# Fitting a minibinder to a nucleoside 2-deoxyribosyltransferase

How does a small protein cover greasy patches that lie among charged side chains? Burying nonpolar surface is favorable, but taking water away from a charge is costly unless a partner replaces it. This site on nucleoside 2-deoxyribosyltransferase from the Parcubacteria group poses both problems to a 63-residue minibinder.

Target sequence: MKSIVICGSQRYKNGIYDFANKLSELGAPLVLTPNFFSHDHLLQKDERERLQDRAYRIRVPAMVYAHFDRMRKAEVCFIYNKDGYLGVNTTLEIGYAHGKGMPIYALERECSTKQGGEICREILFTDIITTPEALIKRLV

Starting binder: QVYTEEEYADIQESRAEYRALRREFFEREGTDDEDTIQRFLAFLDERYLGEPYPESRIFRRRR

This is the structural model for those sequences.
Amino acid sequence: MKSIVICGSQRYKNGIYDFANKLSELGAPLVLTPNFFSHDHLLQKDERERLQDRAYRIRVPAMVYAHFDRMRKAEVCFIYNKDGYLGVNTTLEIGYAHGKGMPIYALERECSTKQGGEICREILFTDIITTPEALIKRLV
Amino acid sequence: QVYTEEEYADIQESRAEYRALRREFFEREGTDDEDTIQRFLAFLDERYLGEPYPESRIFRRRR
């Protein structure tokens, strides 16, 4: 059974944790998730305002590199793009996963009716897998 | 978006600071496993925010 890294937005923290927990119950030996912030007040500001904060300026590279570190150790990438939502960081991670040769499964198809849906991401998905059970079945 | 020279210098300084802290931390630990990554992120948050960083959860099959 392969190790799995999940990529996705903090807005779906609980869904990502539920998905990861179910994968582990079904026999996945290791499931890695993003780190999620507890300090949402910075998220209300635009990027230029955030960059005035030294803690934020350190946190950006820390978060980016930490998840790439996880991806270097994982064998399978899963994109938790619920409602078709992906952020800029997840888009970078899709590209990294592709360059590393990882299979990339996504929760949903990219959709042009959602803000930010892009064919350039969809063509990199190995398949759409909507449940933990289906992902485990694919990976046996 | 075009940053001022000062803003850009701040970004570069922070990146250099991060890289130095990362190098020192992981060289001291001798490993970059997930538990160590989470300790490093917690160290950064405590240093700069004064609060513990919530760890991501590690989901492992029980041995």

The binder meets the target with two helices and a long C-terminal tail. Each trial mutates the best design so far, called the incumbent. All structures and binding effects are computed predictions, with no experimental measurement behind them.

## Trial 1: R22E+F59A+R60Q

Problem: Is R22E+F59A+R60Q enhancing, neutral or detrimental for affinity?

Solution: Detrimental, by prediction, so the starting design stays. In it, binder Arg22 forms a salt bridge with target Asp69, and binder Phe59 lies against target Tyr17, Ala20, Asn21, Val31 and Thr33. Binder Arg60 makes little contact. The variant cannot be placed reliably, but glutamate would face a like charge and alanine would remove a broad aromatic contact.

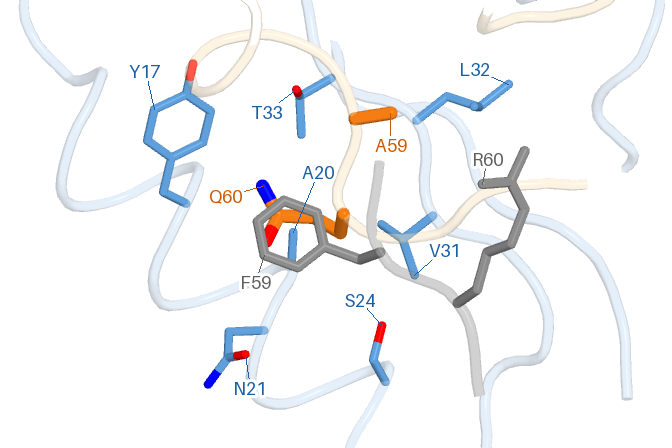
F59A and R60Q overlaid on the earlier pose near target Tyr17, Ala20 and Val31, with old side chains gray, new ones orange and target residues blue. In every panel, a dashed line is a polar contact in that particular model; only those that persist from model to model count as bonds in the text.

## Trial 2: E17K+Y18W+I37W

Problem: Is E17K+Y18W+I37W tolerated without loss of affinity?

Solution: No, predicted affinity falls. The incumbent pairs Glu17 with target Arg54, rests Tyr18 on target Pro61, Ala62 and Tyr65, and sets Ile37 against target Ala66. No dependable binding mode emerges for the variant. Lysine may repel the arginine, and either tryptophan may be too bulky.

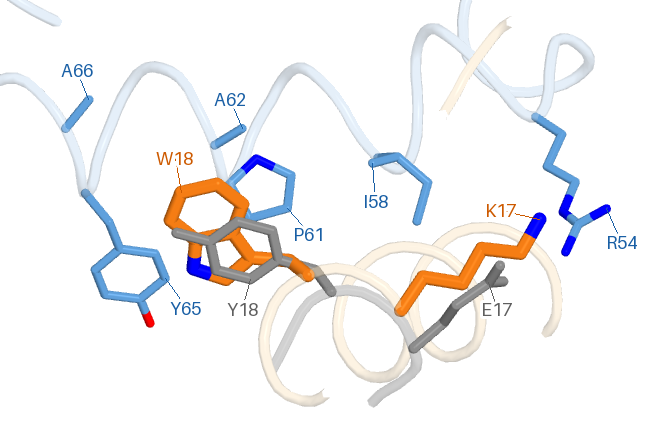
Y18W and E17K overlaid on the earlier pose, beside target Arg54, Pro61 and Tyr65.

## Trial 3: R19K+R22L

Problem: R19K+R22L: keep or toss, binding-wise?

Solution: Toss; predicted binding is far worse, and the variant's placement is uncertain. Binder Arg19 only grazes target Tyr65, and lysine preserves its charge. Suspicion therefore falls on binder Leu22, which cannot replace the salt bridge to target Asp69.

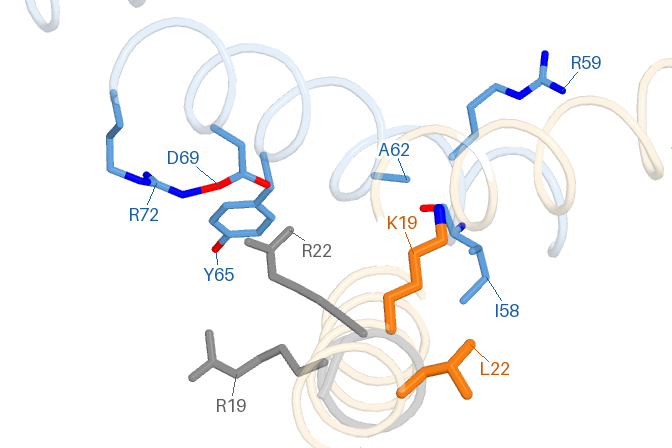
R22L and R19K overlaid on the earlier pose, near target Tyr65, Asp69 and Arg72.

## Trial 4: Q1N+L41R+R61M

Problem: Does Q1N+L41R+R61M enhance affinity, harm it or leave it alone?

Solution: It harms predicted affinity. In the incumbent, Gln1 touches target Arg48, Leu41 sits against target Asn35, Ala62 and Ala66, and Arg61 hydrogen-bonds to the backbone of target Gly27. With no trustworthy model of the new complex, one plausible cause is forcing a charge onto the alanine patch.

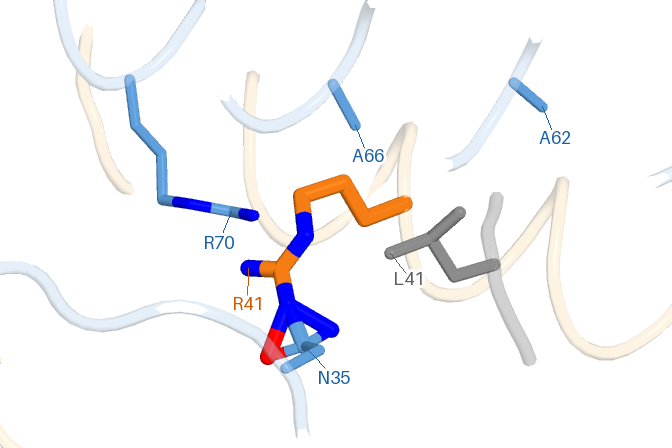
L41R among target Asn35, Ala62, Ala66 and Arg70.

## Trial 5: Q12R+R15H+S56N

Problem: Can the binder take Q12R+R15H+S56N without losing affinity?

Solution: Yes, and predicted affinity even improves, making this the incumbent. Binder Arg15 merely brushes target Tyr65, whereas His15 hydrogen-bonds to it and packs against target Pro61. A compact polar ring seems well suited to that pair. Binder Arg12 and Asn56 make no lasting contact here, so histidine is the likeliest contributor, though it is not tested alone.

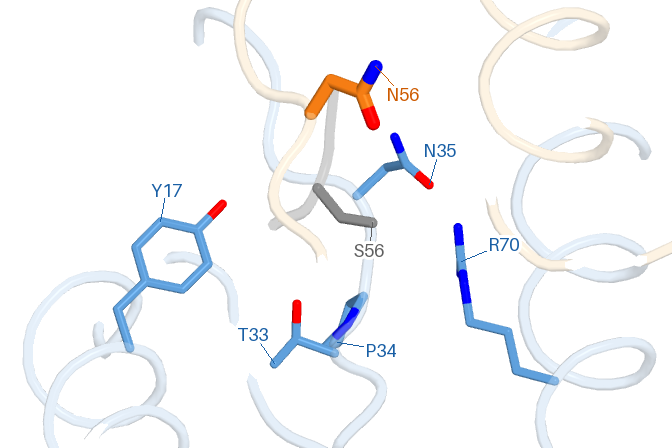
S56N near target Tyr17, Pro34, Asn35 and Arg70.

## Trial 6: D32E+F59Y

Problem: Keep or toss D32E+F59Y?

Solution: Toss; modelled binding worsens. Binder Asp32 has a backbone hydrogen bond to target Lys73, while the longer Glu32 loses it and brings its charge near target Asp69. Binder Tyr59 retains the backbone pairing with target Val31 but trades contact with target Tyr17 for Ser24. Either the repulsion or the altered ring contacts could be responsible.

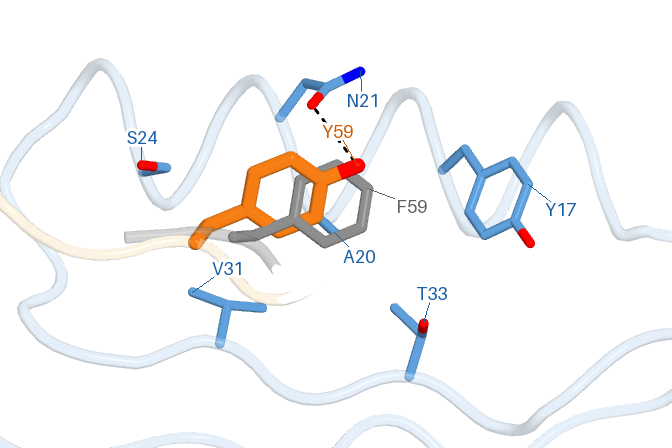
F59Y beside target Tyr17, Ser24 and Val31.

## Trial 7: D32Y+I37V+Y53R

Problem: How does D32Y+I37V+Y53R classify: enhancing, neutral or detrimental?

Solution: Detrimental to computed affinity. Binder Ile37 packs against target Ala66, Asp69 and Arg70, a surface the shorter valine hardly reaches. Binder Arg53 gives up the tyrosine's contacts with target Arg59 and Met63, and binder Tyr32 swaps the bond to target Lys73 for contact with Asp69. Thinner packing may outweigh the gains elsewhere.

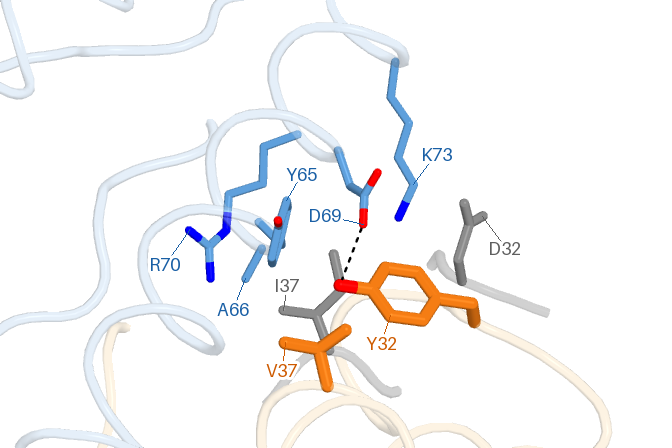
D32Y and I37V facing target Ala66, Asp69, Arg70 and Lys73.

## Trial 8: R22Y+R57I+R61P

Problem: Does affinity survive R22Y+R57I+R61P?

Solution: No, the predicted loss is large, and no convincing complex forms in the model. Tyrosine cannot reproduce binder Arg22's salt bridge, and isoleucine may disturb binder Arg57's contact with target Tyr17. Binder Arg61 pairs its backbone with target Ala28 and Pro29, which proline, lacking an amide hydrogen, could disrupt.

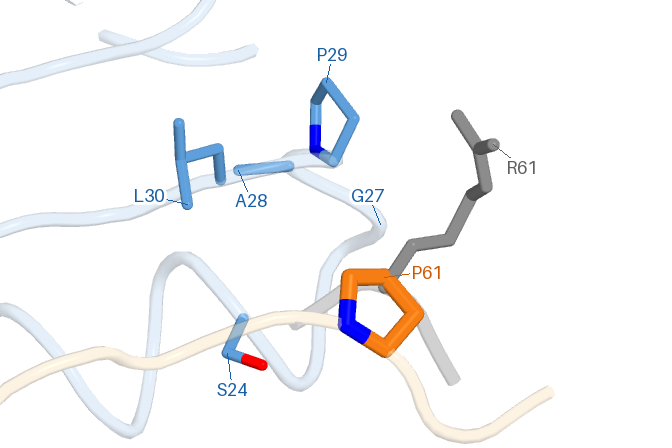
R61P next to target Gly27, Ala28 and Pro29.

## Trial 9: D10N+Y18M

Problem: For binding, is D10N+Y18M one to keep or toss?

Solution: Keep; predicted binding improves, and both mutations join the incumbent. Binder Asn10 touches target Arg57 just as aspartate does. Binder Met18 preserves the tyrosine's contacts with target Pro61, Ala62 and Tyr65 and adds Ile58. A flexible nonpolar chain may follow this patch better than a rigid ring, although the two mutations' effects are not separated.

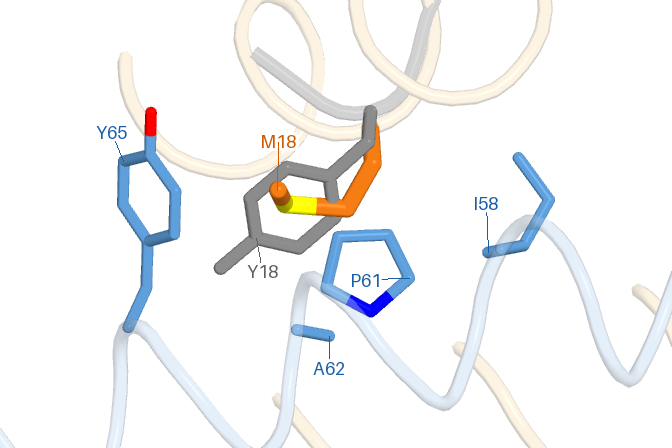
Y18M against target Ile58, Pro61, Ala62 and Tyr65.

## Trial 10: V2R+Q38A+P54A

Problem: Is the effect of V2R+Q38A+P54A enhancing, neutral or detrimental?

Solution: Enhancing, in the prediction, and all three are carried forward. The contacts offer no clear reason. Binder Arg2 and Ala54 only skim the target, like their predecessors, and Ala38 loses glutamine's hydrogen bond to target Asn35. Elsewhere, binder Leu41 gains contact with target Ala66, while binder Glu34 loses its salt bridge to target Arg70.

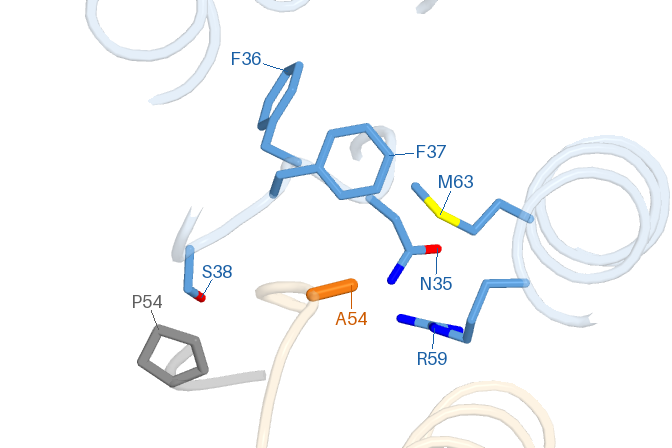
P54A near target Asn35, Phe36 and Ser38, with the old binder overlaid on the new pose.

## Trial 11: Q1M+T4S

Problem: Is Q1M+T4S tolerated?

Solution: Yes, with predicted affinity about unchanged, so the incumbent stays. Binder Gln1 has no stable contact, and Met1 only brushes target Arg48, as does either residue at binder position 4. These positions appear to contribute little.

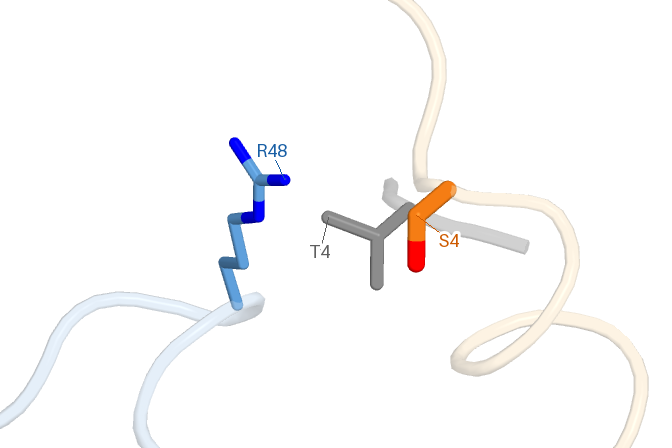
T4S near target Arg48.

## Trial 12: E7Y+R22K+R57W

Problem: E7Y+R22K+R57W: keep or toss?

Solution: Toss; computed binding worsens greatly. Binder Tyr7 forfeits glutamate's salt bridge to target Arg48 and hydrogen bond to Gln52. Binder Lys22 still pairs with target Asp69 but no longer lies against Tyr65, and binder Trp57 leaves target Tyr17 to pack against Thr33. Preserving the charge at position 22 is not enough to rescue this combination.

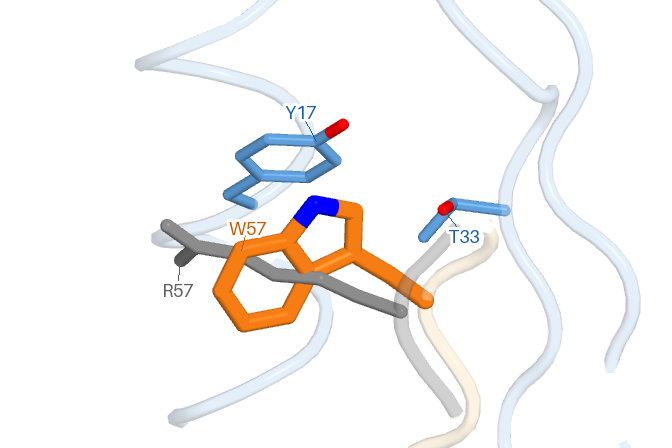
R57W with target Tyr17 and Thr33.

## Trial 13: E27A+A42D

Problem: Does E27A+A42D strengthen binding, weaken it or neither?

Solution: Neither; the predicted effect is about neutral, and the incumbent is retained. These binder positions have no persistent target contact before or after, which probably explains why they tolerate changes in charge.

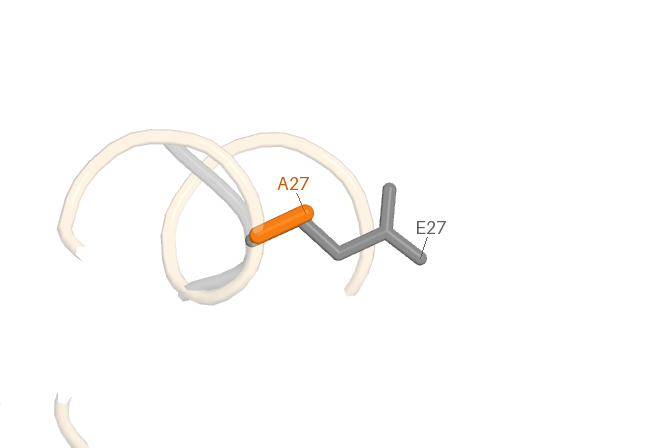
E27A, with no target residue close enough to draw.

## Trial 14: I37N+L44M

Problem: Can I37N+L44M be made without sacrificing affinity?

Solution: No, predicted affinity drops sharply. Binder Met44 touches target Ile58 as leucine does. Binder Asn37 gains a hydrogen bond to target Asp69 but loses isoleucine's contact with target Arg70. The new bond may not repay the cost of dehydrating an amide beside target Ala66.

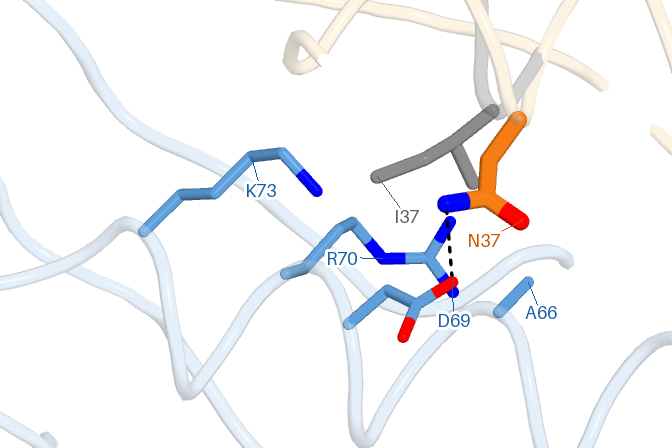
I37N beside target Ala66, Asp69 and Arg70.

## Trial 15: E7W+R22Y+R61H

Problem: Should E7W+R22Y+R61H be kept or tossed?

Solution: Tossed; binding is expected to be much weaker. Binder Trp7 spreads over target Arg48, Leu51 and Gln52, and binder Tyr22 hydrogen-bonds to target Asp69, but each replaces a salt bridge. Binder His61 loses contact with target Pro29, and binder Ile37 with target Ala66 and Asp69. Aromatic bulk seems a poor substitute for these charge pairs.

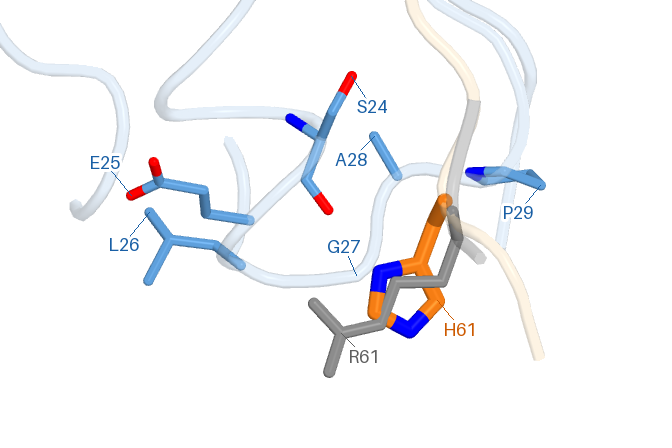
R61H near target Ser24, Gly27 and Pro29.

## Trial 16: R22P+L49A

Problem: Is R22P+L49A enhancing, neutral or detrimental?

Solution: Strongly detrimental to predicted affinity, with no reliable bound structure. Proline removes the side chain through which binder Arg22 engages target Tyr65 and Asp69, and may distort the first helix. Shortening binder Leu49 probably also costs its contact with target Ala55.

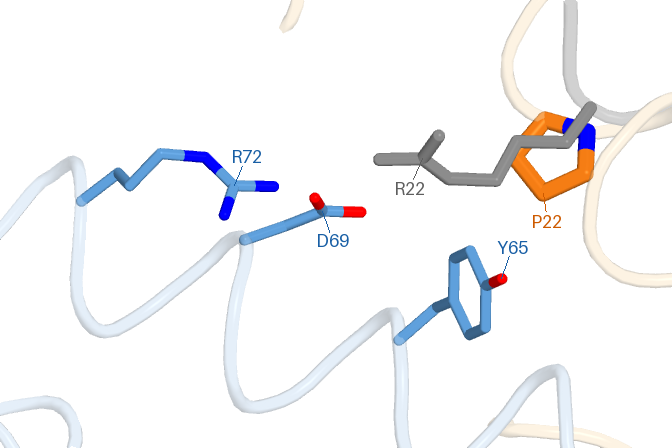
R22P overlaid on the earlier pose, by target Tyr65, Asp69 and Arg72.

## The final design

The best design comes from trial 10 and carries V2R+D10N+Q12R+R15H+Y18M+Q38A+P54A+S56N. It is predicted to bind far better than the start, and its interface is modelled with confidence.

Final sequence: QRYTEEEYANIRESHAEMRALRREFFEREGTDDEDTIARFLAFLDERYLGEPYAENRIFRRRR

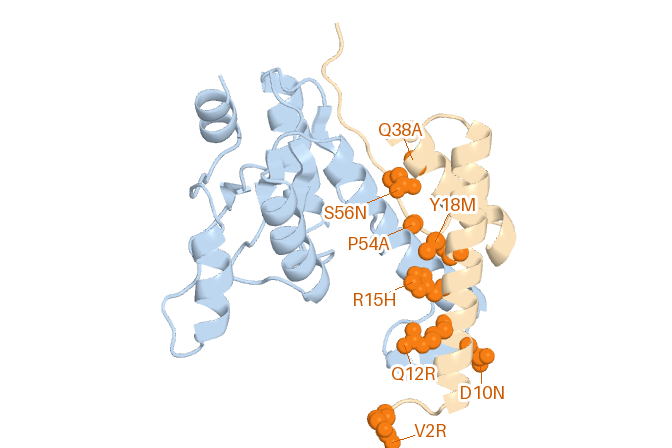
The final complex, with the target pale blue, the binder pale orange and side chains that differ from the start as orange spheres.

## What this target wants

The predictions favor a nonpolar center flanked by matched charges, though every trial changes several residues, so individual preferences are inferred. In the center, they favor flexible binder Met18 and hydrogen-bonding His15 around target Pro61 and Tyr65. The binder's aliphatic Ile37, Leu41, Leu44 and Leu49 cover the target stripe of Ala55, Ile58, Ala62 and Ala66.

On the flanks, binder Glu7, Glu17 and Asp45 meet target Arg48, Arg54 and Arg59, while binder Arg22 meets target Asp69. Every variant that replaces Arg22 fares worse, even the one with lysine. In the tail, the models favor binder Phe59, with its ring against target Tyr17 and its backbone paired with Val31, and binder Arg61 beside target Gly27 and Pro29.

The predictions argue against trading salt bridges for aromatic rings, charging binder position 41, making position 37 smaller, bulkier or polar, and placing proline in the first helix or at position 61. Binder positions 1, 4, 27 and 42 appear to leave room for variation.